# Side-chain swaps in a nanobody against a bacterial cytotoxin

A phenylalanine on a strand near the N terminus marks the site considered here on the target, a bacterial cytotoxin. Next to it lie helices bearing a tyrosine, a histidine and several lysines. The binder is a 119-residue nanobody. All structures and binding outcomes below are computational predictions, and none has been measured experimentally.

Target sequence: MEFIFTDRFKKSYKKLSKDEQKALHKKLSLMSRNTHHPSLRTKKVQGTNDIFECSVSMSIRMTWKYDRESIVLRVVGKHDEVLKNP

Starting nanobody: QVQLAETGGGLVQPGGARTLSCAASESFAILETRGWYRQAPGKPRELVAEIRISGSTNYGDSLKGRFTISRDNAANTVNLQMNNLAPEDTALYYCNARLRTSRGREEYWGQGTQVTVSS

The two are predicted to dock like this:
Amino acid sequence: MEFIFTDRFKKSYKKLSKDEQKALHKKLSLMSRNTHHPSLRTKKVQGTNDIFECSVSMSIRMTWKYDRESIVLRVVGKHDEVLKNP
Amino acid sequence: QVQLAETGGGLVQPGGARTLSCAASESFAILETRGWYRQAPGKPRELVAEIRISGSTNYGDSLKGRFTISRDNAANTVNLQMNNLAPEDTALYYCNARLRTSRGREEYWGQGTQVTVSS
Repeated sequence: MEFIFTDRFKKSYKKLSKDEQKALHKKLSLMSRNTHHPSLRTKKVQGTNDIFECSVSMSIRMTWKYDRESIVLRVVGKHDEVLKNP
Repeated sequence: QVQLAETGGGLVQPGGARTLSCAASESFAILETRGWYRQAPGKPRELVAEIRISGSTNYGDSLKGRFTISRDNAANTVNLQMNNLAPEDTALYYCNARLRTSRGREEYWGQGTQVTVSS
């Protein structure tokens, strides 16, 4: 599957620490092969029809939606901040 | 706007080795599809190697086994290790980055670094 990088995702990525960016890169690599890889802990965001979340690290989450064969990356950041506006 | 800068070119003897490096101006560029292309005088630009976010690689038809692309996230670089160089490898080598955004596909090129294999 191919990623689509939104401006919101790029802006939120820049706010991450280097260690968090490194963790994100590993998770994106796994996600490109299998969005349901066990280490991602993928689940649908409650209250939405089409937004998914996964774990990047203990405190960091990211969200996406599918657009046909593509993964549209929406945001990455701290758990509570991400889930307020997934 | 992502800016790409190649380093590591120069003169090398046949059979020699060289590592090219491509630095990106934005840390986000690590997440993009990155590649190396080359253009010899009088020939079209051709793919040398590319590496995707998954870590999967793709090489030009005759280059597999001699050239290796890798990503160094700490340095925000993509590197090309070239071994057993021959005069036919003489070319201007360009770094490339591609990404897909909500607005469409975007592509960025470096200015190129010359590799010359003496005959």

Numbering runs sequentially along each chain and follows no antibody scheme. Each mutant is built on, and compared with, the best design so far, called the current lead. Swaps always refer to the nanobody.

## 1. T101L

With T101L in CDR3, predicted binding is reduced, and the starting design remains the current lead. Thr101 grazes target Ile4, Phe5 and Lys10, whereas leucine brushes only Ile4 and Phe5. The larger hydrophobic side chain gains no firm packing, though such faint contacts hardly explain the decline.

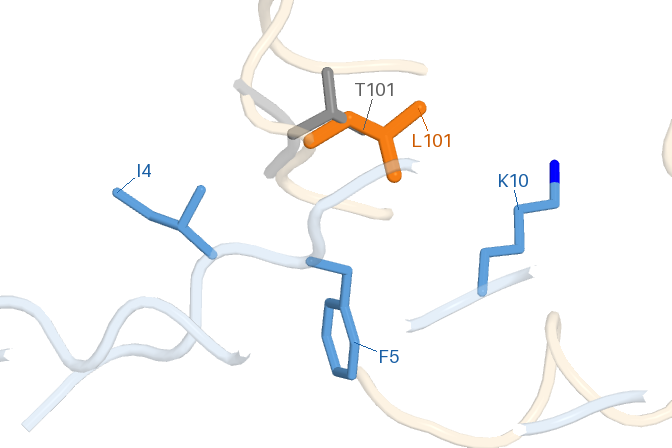
T101L beside target Ile4, Phe5 and Lys10, with the old side chain gray, the new one orange and target residues blue. Only one of the repeated predictions is pictured each time, with dashes for its possible hydrogen bonds; the text goes by what most predictions agree on, which may be fewer bonds.

## 2. I30L

The CDR1 swap I30L improves predicted binding and is carried forward. Ile30 rests against target His25, while Leu30 makes no persistent contact. Elsewhere, binder Glu32 begins to pack on target Phe5. Moving the side-chain branch away from the backbone may let the loop settle differently, so the benefit could be indirect.

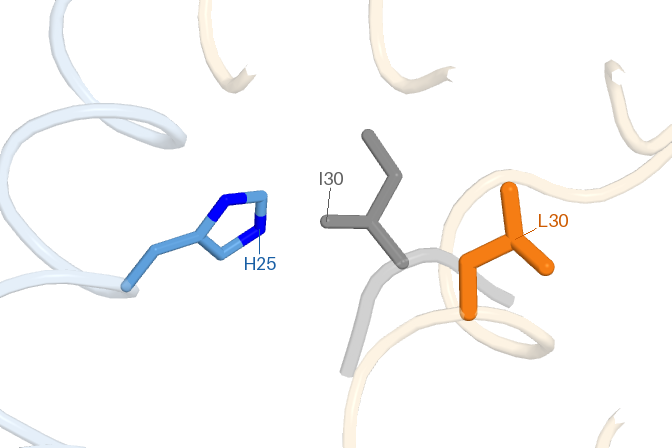
I30L with target His25.

## 3. L31I, S54Q and R103Y

Combining L31I in CDR1, S54Q in CDR2 and R103Y in CDR3 greatly reduces predicted binding, so the current lead stands. Leu31 nestles against target Phe5, Tyr13 and His25, contacts that isoleucine fails to keep. Gln54 gives up a backbone hydrogen bond to target Arg33, and Tyr103 replaces a salt bridge to target Asp7 with a hydrogen bond. Binder Phe28 also leaves target Lys14. Any of the swaps could be responsible.

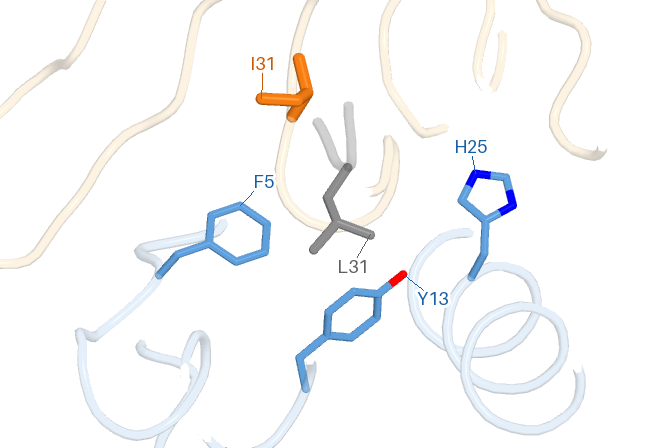
L31I among target Phe5, Tyr13 and His25.

## 4. R103Y and E106Y

The modelled interface deteriorates sharply with the CDR3 swaps R103Y and E106Y, and both are discarded. Arg103 pairs with target Asp7, despite lying near the like-charged Lys10, and Glu106 pairs with that lysine. Tyr103 retains a hydrogen bond to Asp7, but Tyr106 finds no stable partner. Binder Phe28, Leu31 and Glu32 also lose packing. Neutral rings seem poor substitutes for these complementary charges, although their separate costs are unknown.

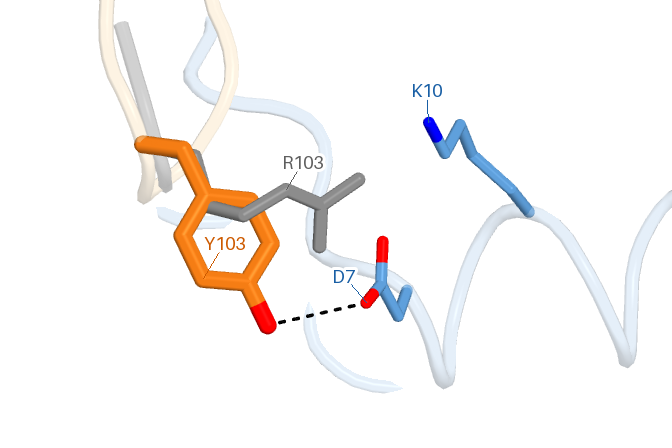
R103Y near target Asp7 and Lys10.

## 5. L30G, L99G and S102T

A mutant carrying L30G in CDR1 with L99G and S102T in CDR3 is predicted to bind much more weakly and is not kept. Gly30 only skims target Phe5 and Lys10, Gly99 loses leucine's packing on Phe5, and Thr102 gains packing on target Thr6. Despite new contacts elsewhere, binder Phe28 leaves target Lys10 and Lys14, and binder Leu31 leaves Phe5. Glycine's flexibility may unsettle CDR1.

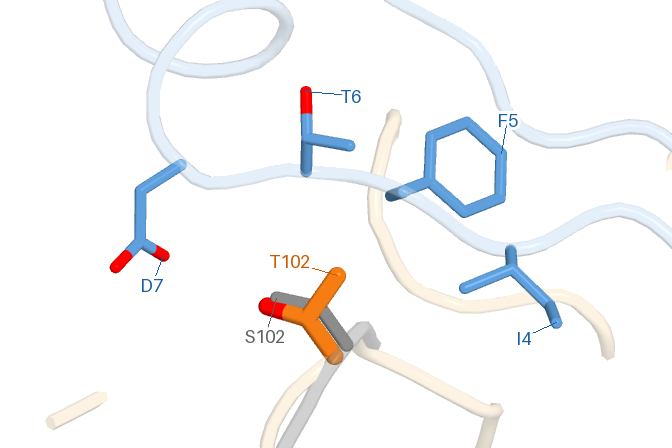
S102T alongside target Ile4, Phe5, Thr6 and Asp7.

## 6. R100H

R100H in CDR3 greatly reduces predicted binding, leaving the current lead in place. Arg100 forms a salt bridge with target Glu2 and a hydrogen bond to target Ser70. Histidine keeps the backbone pairing with target Phe5 and packs on Glu2 and Ile4, but it only hydrogen-bonds to Glu2 and misses Ser70. More distant contacts also disappear, including the salt bridge from binder Glu106 to target Lys10, so the cost may reflect a wider disturbance.

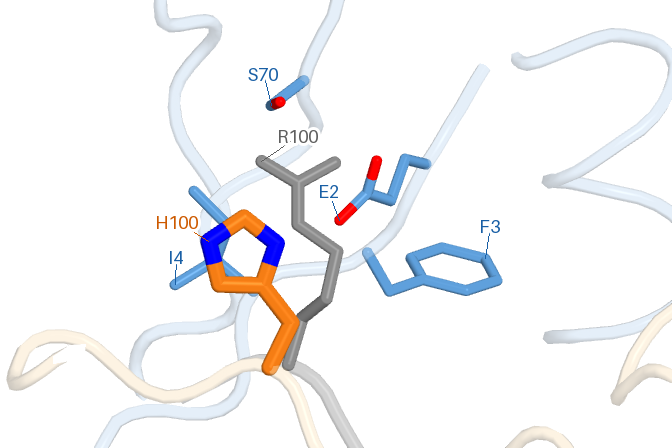
R100H with target Glu2, Phe3, Ile4 and Ser70.

## 7. E32F, L99G and S102T

With E32F in CDR1 and L99G and S102T in CDR3, the nanobody is predicted to bind more tightly and becomes the current lead. Phe32 keeps the packing on target Phe5 while removing a negative charge near target Glu2. Gly99 again lets go of Phe5. Thr102, where serine made only glancing contacts, packs on target Thr6 and forms a backbone-to-backbone hydrogen bond with Phe5.

Mutant 5 shares both CDR3 swaps, so the contrast comes from having Phe32, retaining Leu30, or both. An aromatic ring plausibly suits Phe5 better than a carboxylate does.

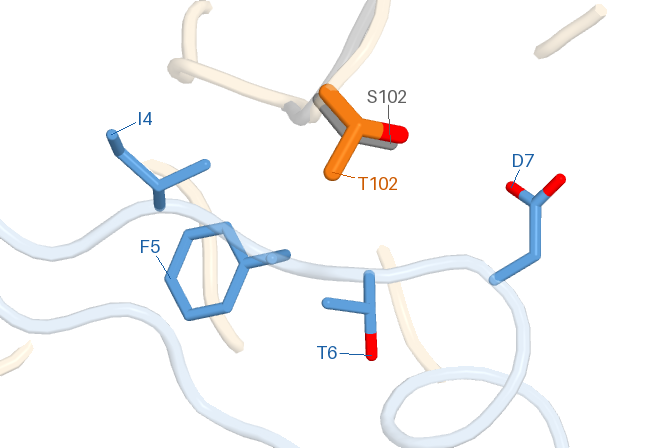
S102T beside target Ile4, Phe5, Thr6 and Asp7.

## 8. S27K

Predicted binding is reduced by S27K in CDR1, so serine stays. Ser27 lightly touches target Tyr13, Lys14 and Gln21, and lysine loses the touch with Lys14. Binder Leu30 and Leu31 gain packing on target His25 to no net benefit. A positive charge may be unwelcome near this lysine-rich helix.

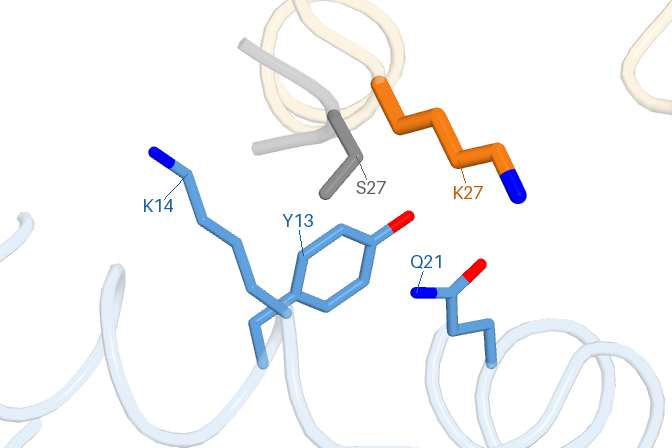
S27K near target Tyr13, Lys14 and Gln21.

## 9. S27E, F32S and S54N

Together, S27E and F32S in CDR1 and S54N in CDR2 make the modelled interface deteriorate markedly, and none is retained. Glu27 gains a salt bridge to target Lys14, but binder Glu26 loses its own, so the pairing merely changes hands. Ser32 abandons target Phe5, and binder Phe28 and Leu31 lose packing too. Asn54 keeps a backbone hydrogen bond to target Ser29 and adds another to Arg33. The new polar contacts apparently cannot offset the lost packing.

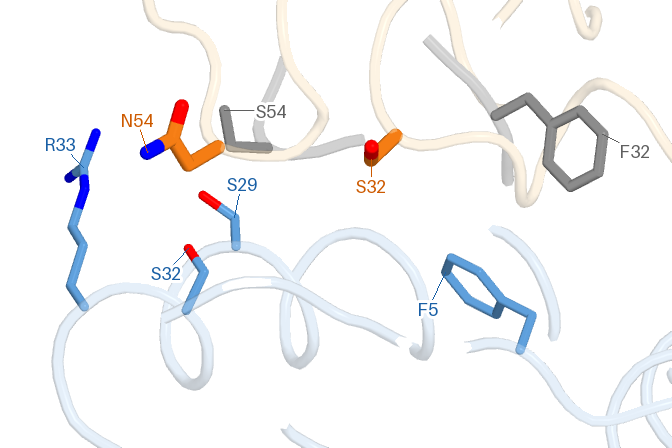
S54N and F32S with target Phe5, Ser29, Ser32 and Arg33.

## 10. L30I

The CDR1 reversion L30I leaves predicted binding essentially unchanged, and Leu30 is kept. Either isomer only brushes target Tyr13 and His25. Binder Leu31 and Asn73 gain contacts with His25, while binder Thr102 loses its backbone bond to target Phe5. Leucine's earlier advantage appears to depend on the surrounding sequence.

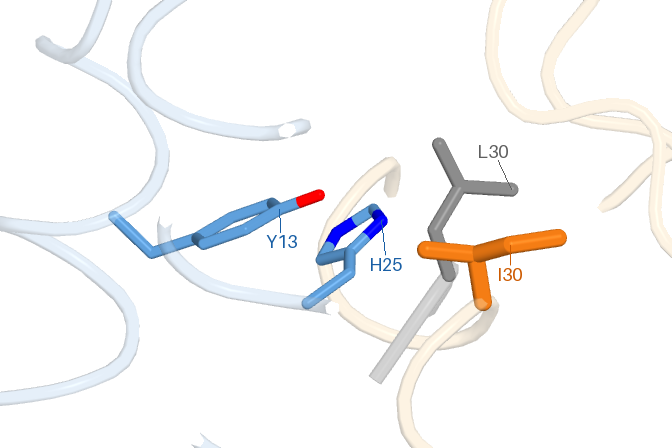
L30I near target Tyr13 and His25.

## 11. I53P and R100S

The modelled interface improves with I53P in CDR2 and R100S in CDR3, making this mutant the current lead. Ile53 packs on target Phe3, Phe5 and Leu28; proline keeps Phe3 and adds a backbone hydrogen bond to target His25. Ser100 sheds arginine's contacts with target Glu2, Ile4 and Ser70 but preserves the backbone pairing with Phe5. Binder Leu30 and Asn73 now engage target Tyr13, and binder Phe32 reaches target Lys10.

Proline may stiffen CDR2 favorably, but neither swap is tested alone. The Glu2 salt bridge is dispensable here, so its loss may not explain mutant 6.

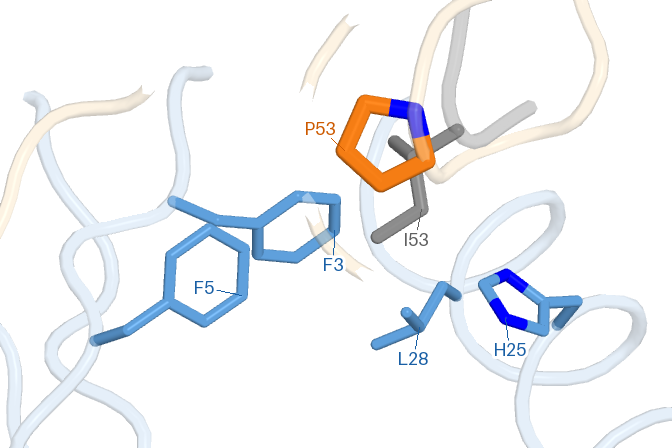
I53P with target Phe3, Phe5, His25 and Leu28.

## 12. S100L

Predicted binding is about the same after S100L in CDR3, and the current lead keeps serine. Leucine maintains the backbone bond to target Phe5 and adds packing on target Ile4. That extra hydrophobic contact seems to contribute little.

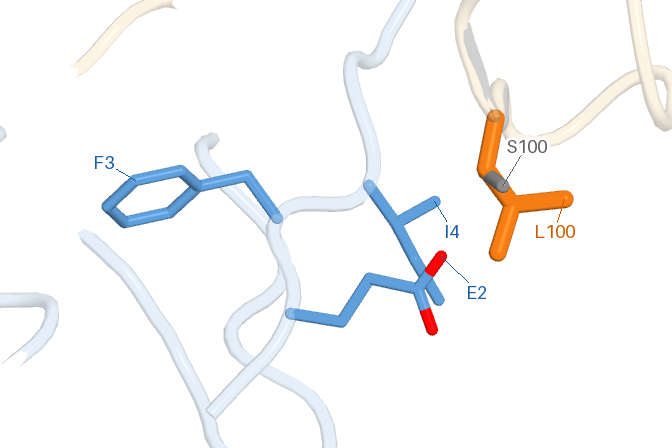
S100L beside target Glu2, Phe3 and Ile4.

## 13. L30V, S100Y and R103K

L30V in CDR1, joined by S100Y and R103K in CDR3, is predicted to bind far more weakly and is set aside. Val30 holds target Tyr13 and adds His25, while Tyr100 keeps the backbone bond to target Phe5. Lys103 preserves the salt bridge to target Asp7 without arginine's packing. Elsewhere, binder Pro53 and Arg71 lose hydrogen bonds to His25, and binder Ser54 leaves target Ser29. These remote losses may matter, but cannot be assigned to one swap.

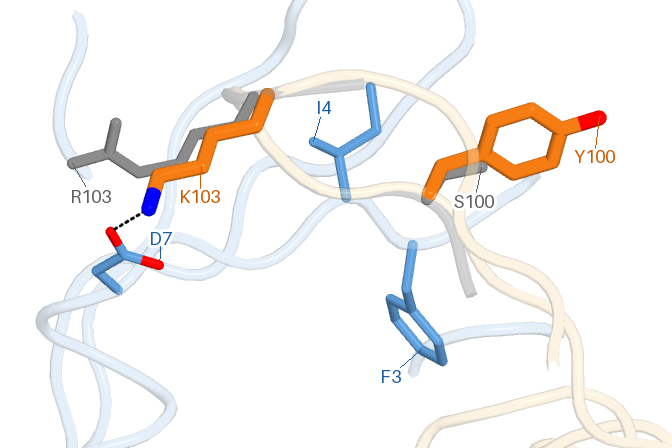
S100Y and R103K with target Phe3, Ile4 and Asp7.

## 14. E26W and F28K

Predicted binding is greatly reduced by the CDR1 swaps E26W and F28K, which are dropped. In the current lead, Glu26 forms a salt bridge with target Lys14, and Phe28 lies against target Lys10 and Lys14. The mutant cannot be placed reliably, so its contacts are unknown. Removing an acid and adding a base beside these lysines would be expected to cause repulsion.

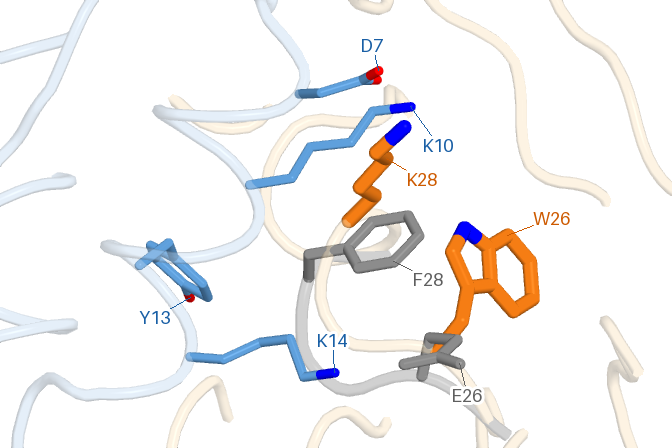
F28K and E26W laid onto the earlier design's pose, near target Asp7, Lys10, Tyr13 and Lys14.

## 15. L31W, S100T and E106R

The modelled interface deteriorates severely with L31W in CDR1 plus S100T and E106R in CDR3, so the current lead holds. Leu31 sits against target Phe5, Phe9 and Tyr13. Tryptophan instead meets target Phe3, His25, Leu28 and Ser29, and the nanobody shifts, suggesting that the ring is too large for leucine's niche. Thr100 keeps the backbone bond and packs on target Ile4. Arg106 forfeits the salt bridge to target Lys10, another possible cause.

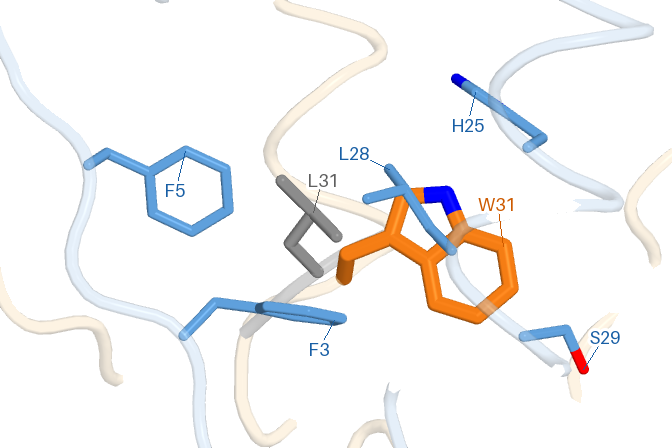
L31W with target Phe3, Phe5, His25, Leu28 and Ser29, the old binder laid onto the new pose.

## 16. F28I, P53G and R103K

Introducing F28I in CDR1, P53G in CDR2 and R103K in CDR3 greatly reduces predicted binding, and the current lead is retained. Ile28 keeps target Lys10 but trades Lys14 for Tyr13. Gly53 keeps the backbone bond to target His25 but loses Phe3, and Lys103 again pairs with target Asp7 without packing on it. Binder Leu30, Phe32 and Asn73 lose the contacts gained in mutant 11. The smaller side chains may collectively loosen the fit.

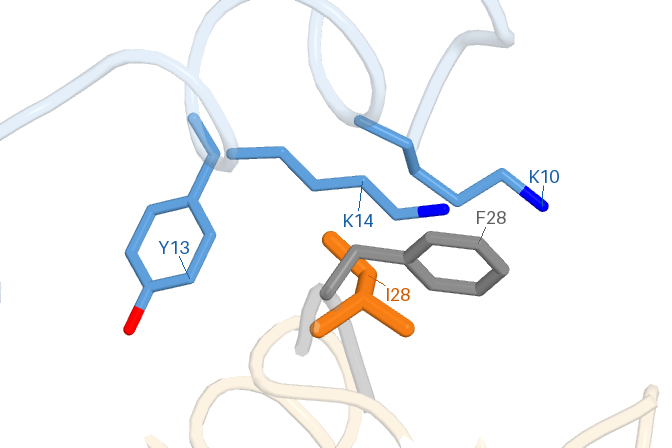
F28I near target Lys10, Tyr13 and Lys14.

## The final design

Mutant 11 is the best overall, carrying I30L, E32F, I53P, L99G, R100S and S102T. It is predicted to bind much more tightly than the starting nanobody, and its interface is modelled with confidence.

Final nanobody: QVQLAETGGGLVQPGGARTLSCAASESFALLFTRGWYRQAPGKPRELVAEIRPSGSTNYGDSLKGRFTISRDNAANTVNLQMNNLAPEDTALYYCNARGSTTRGREEYWGQGTQVTVSS

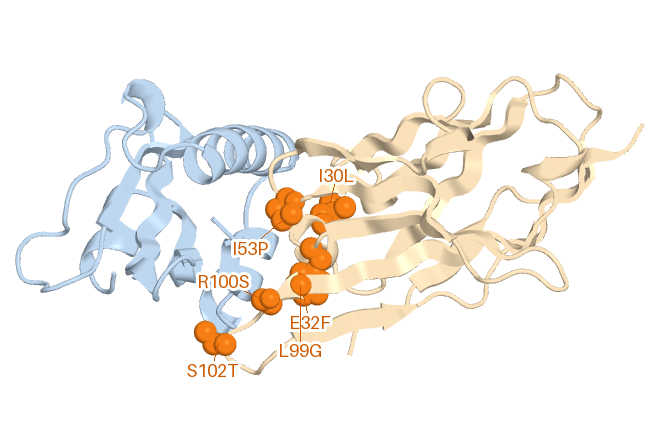
The final complex, with the target pale blue, the binder pale orange and side chains that differ from the start as orange spheres.

## What the target wants

The predictions favor hydrophobic cover for target Phe5, Phe9 and Tyr13, supplied by binder Leu31 with Phe32 and Leu30 alongside. Leucine and isoleucine serve about equally at position 30 once Phe32 and the accompanying CDR3 swaps are present. CDR3 pairs with the Phe5 backbone through positions 100 and 102. Serine or leucine suffices at 100, while Thr102 also packs on target Thr6. Binder Pro53 contacts target Phe3 and His25, and framework Arg71, Asn73 and Asn76 add hydrogen bonds to the helices.

Around this core, the predictions favor complementary charges: binder Glu26 for target Lys14, Glu106 for Lys10 and Arg103 for Asp7, with the ring of binder Phe28 lying against both lysines.

They disfavor lysine at binder position 27, histidine at 100 and leucine at 101, each tested alone. Replacing Leu31, Phe28, Phe32 or the charged partners also accompanies large predicted losses, though only in combined swaps. Added contacts do not by themselves improve predicted binding, particularly when CDR1 loses packing in exchange.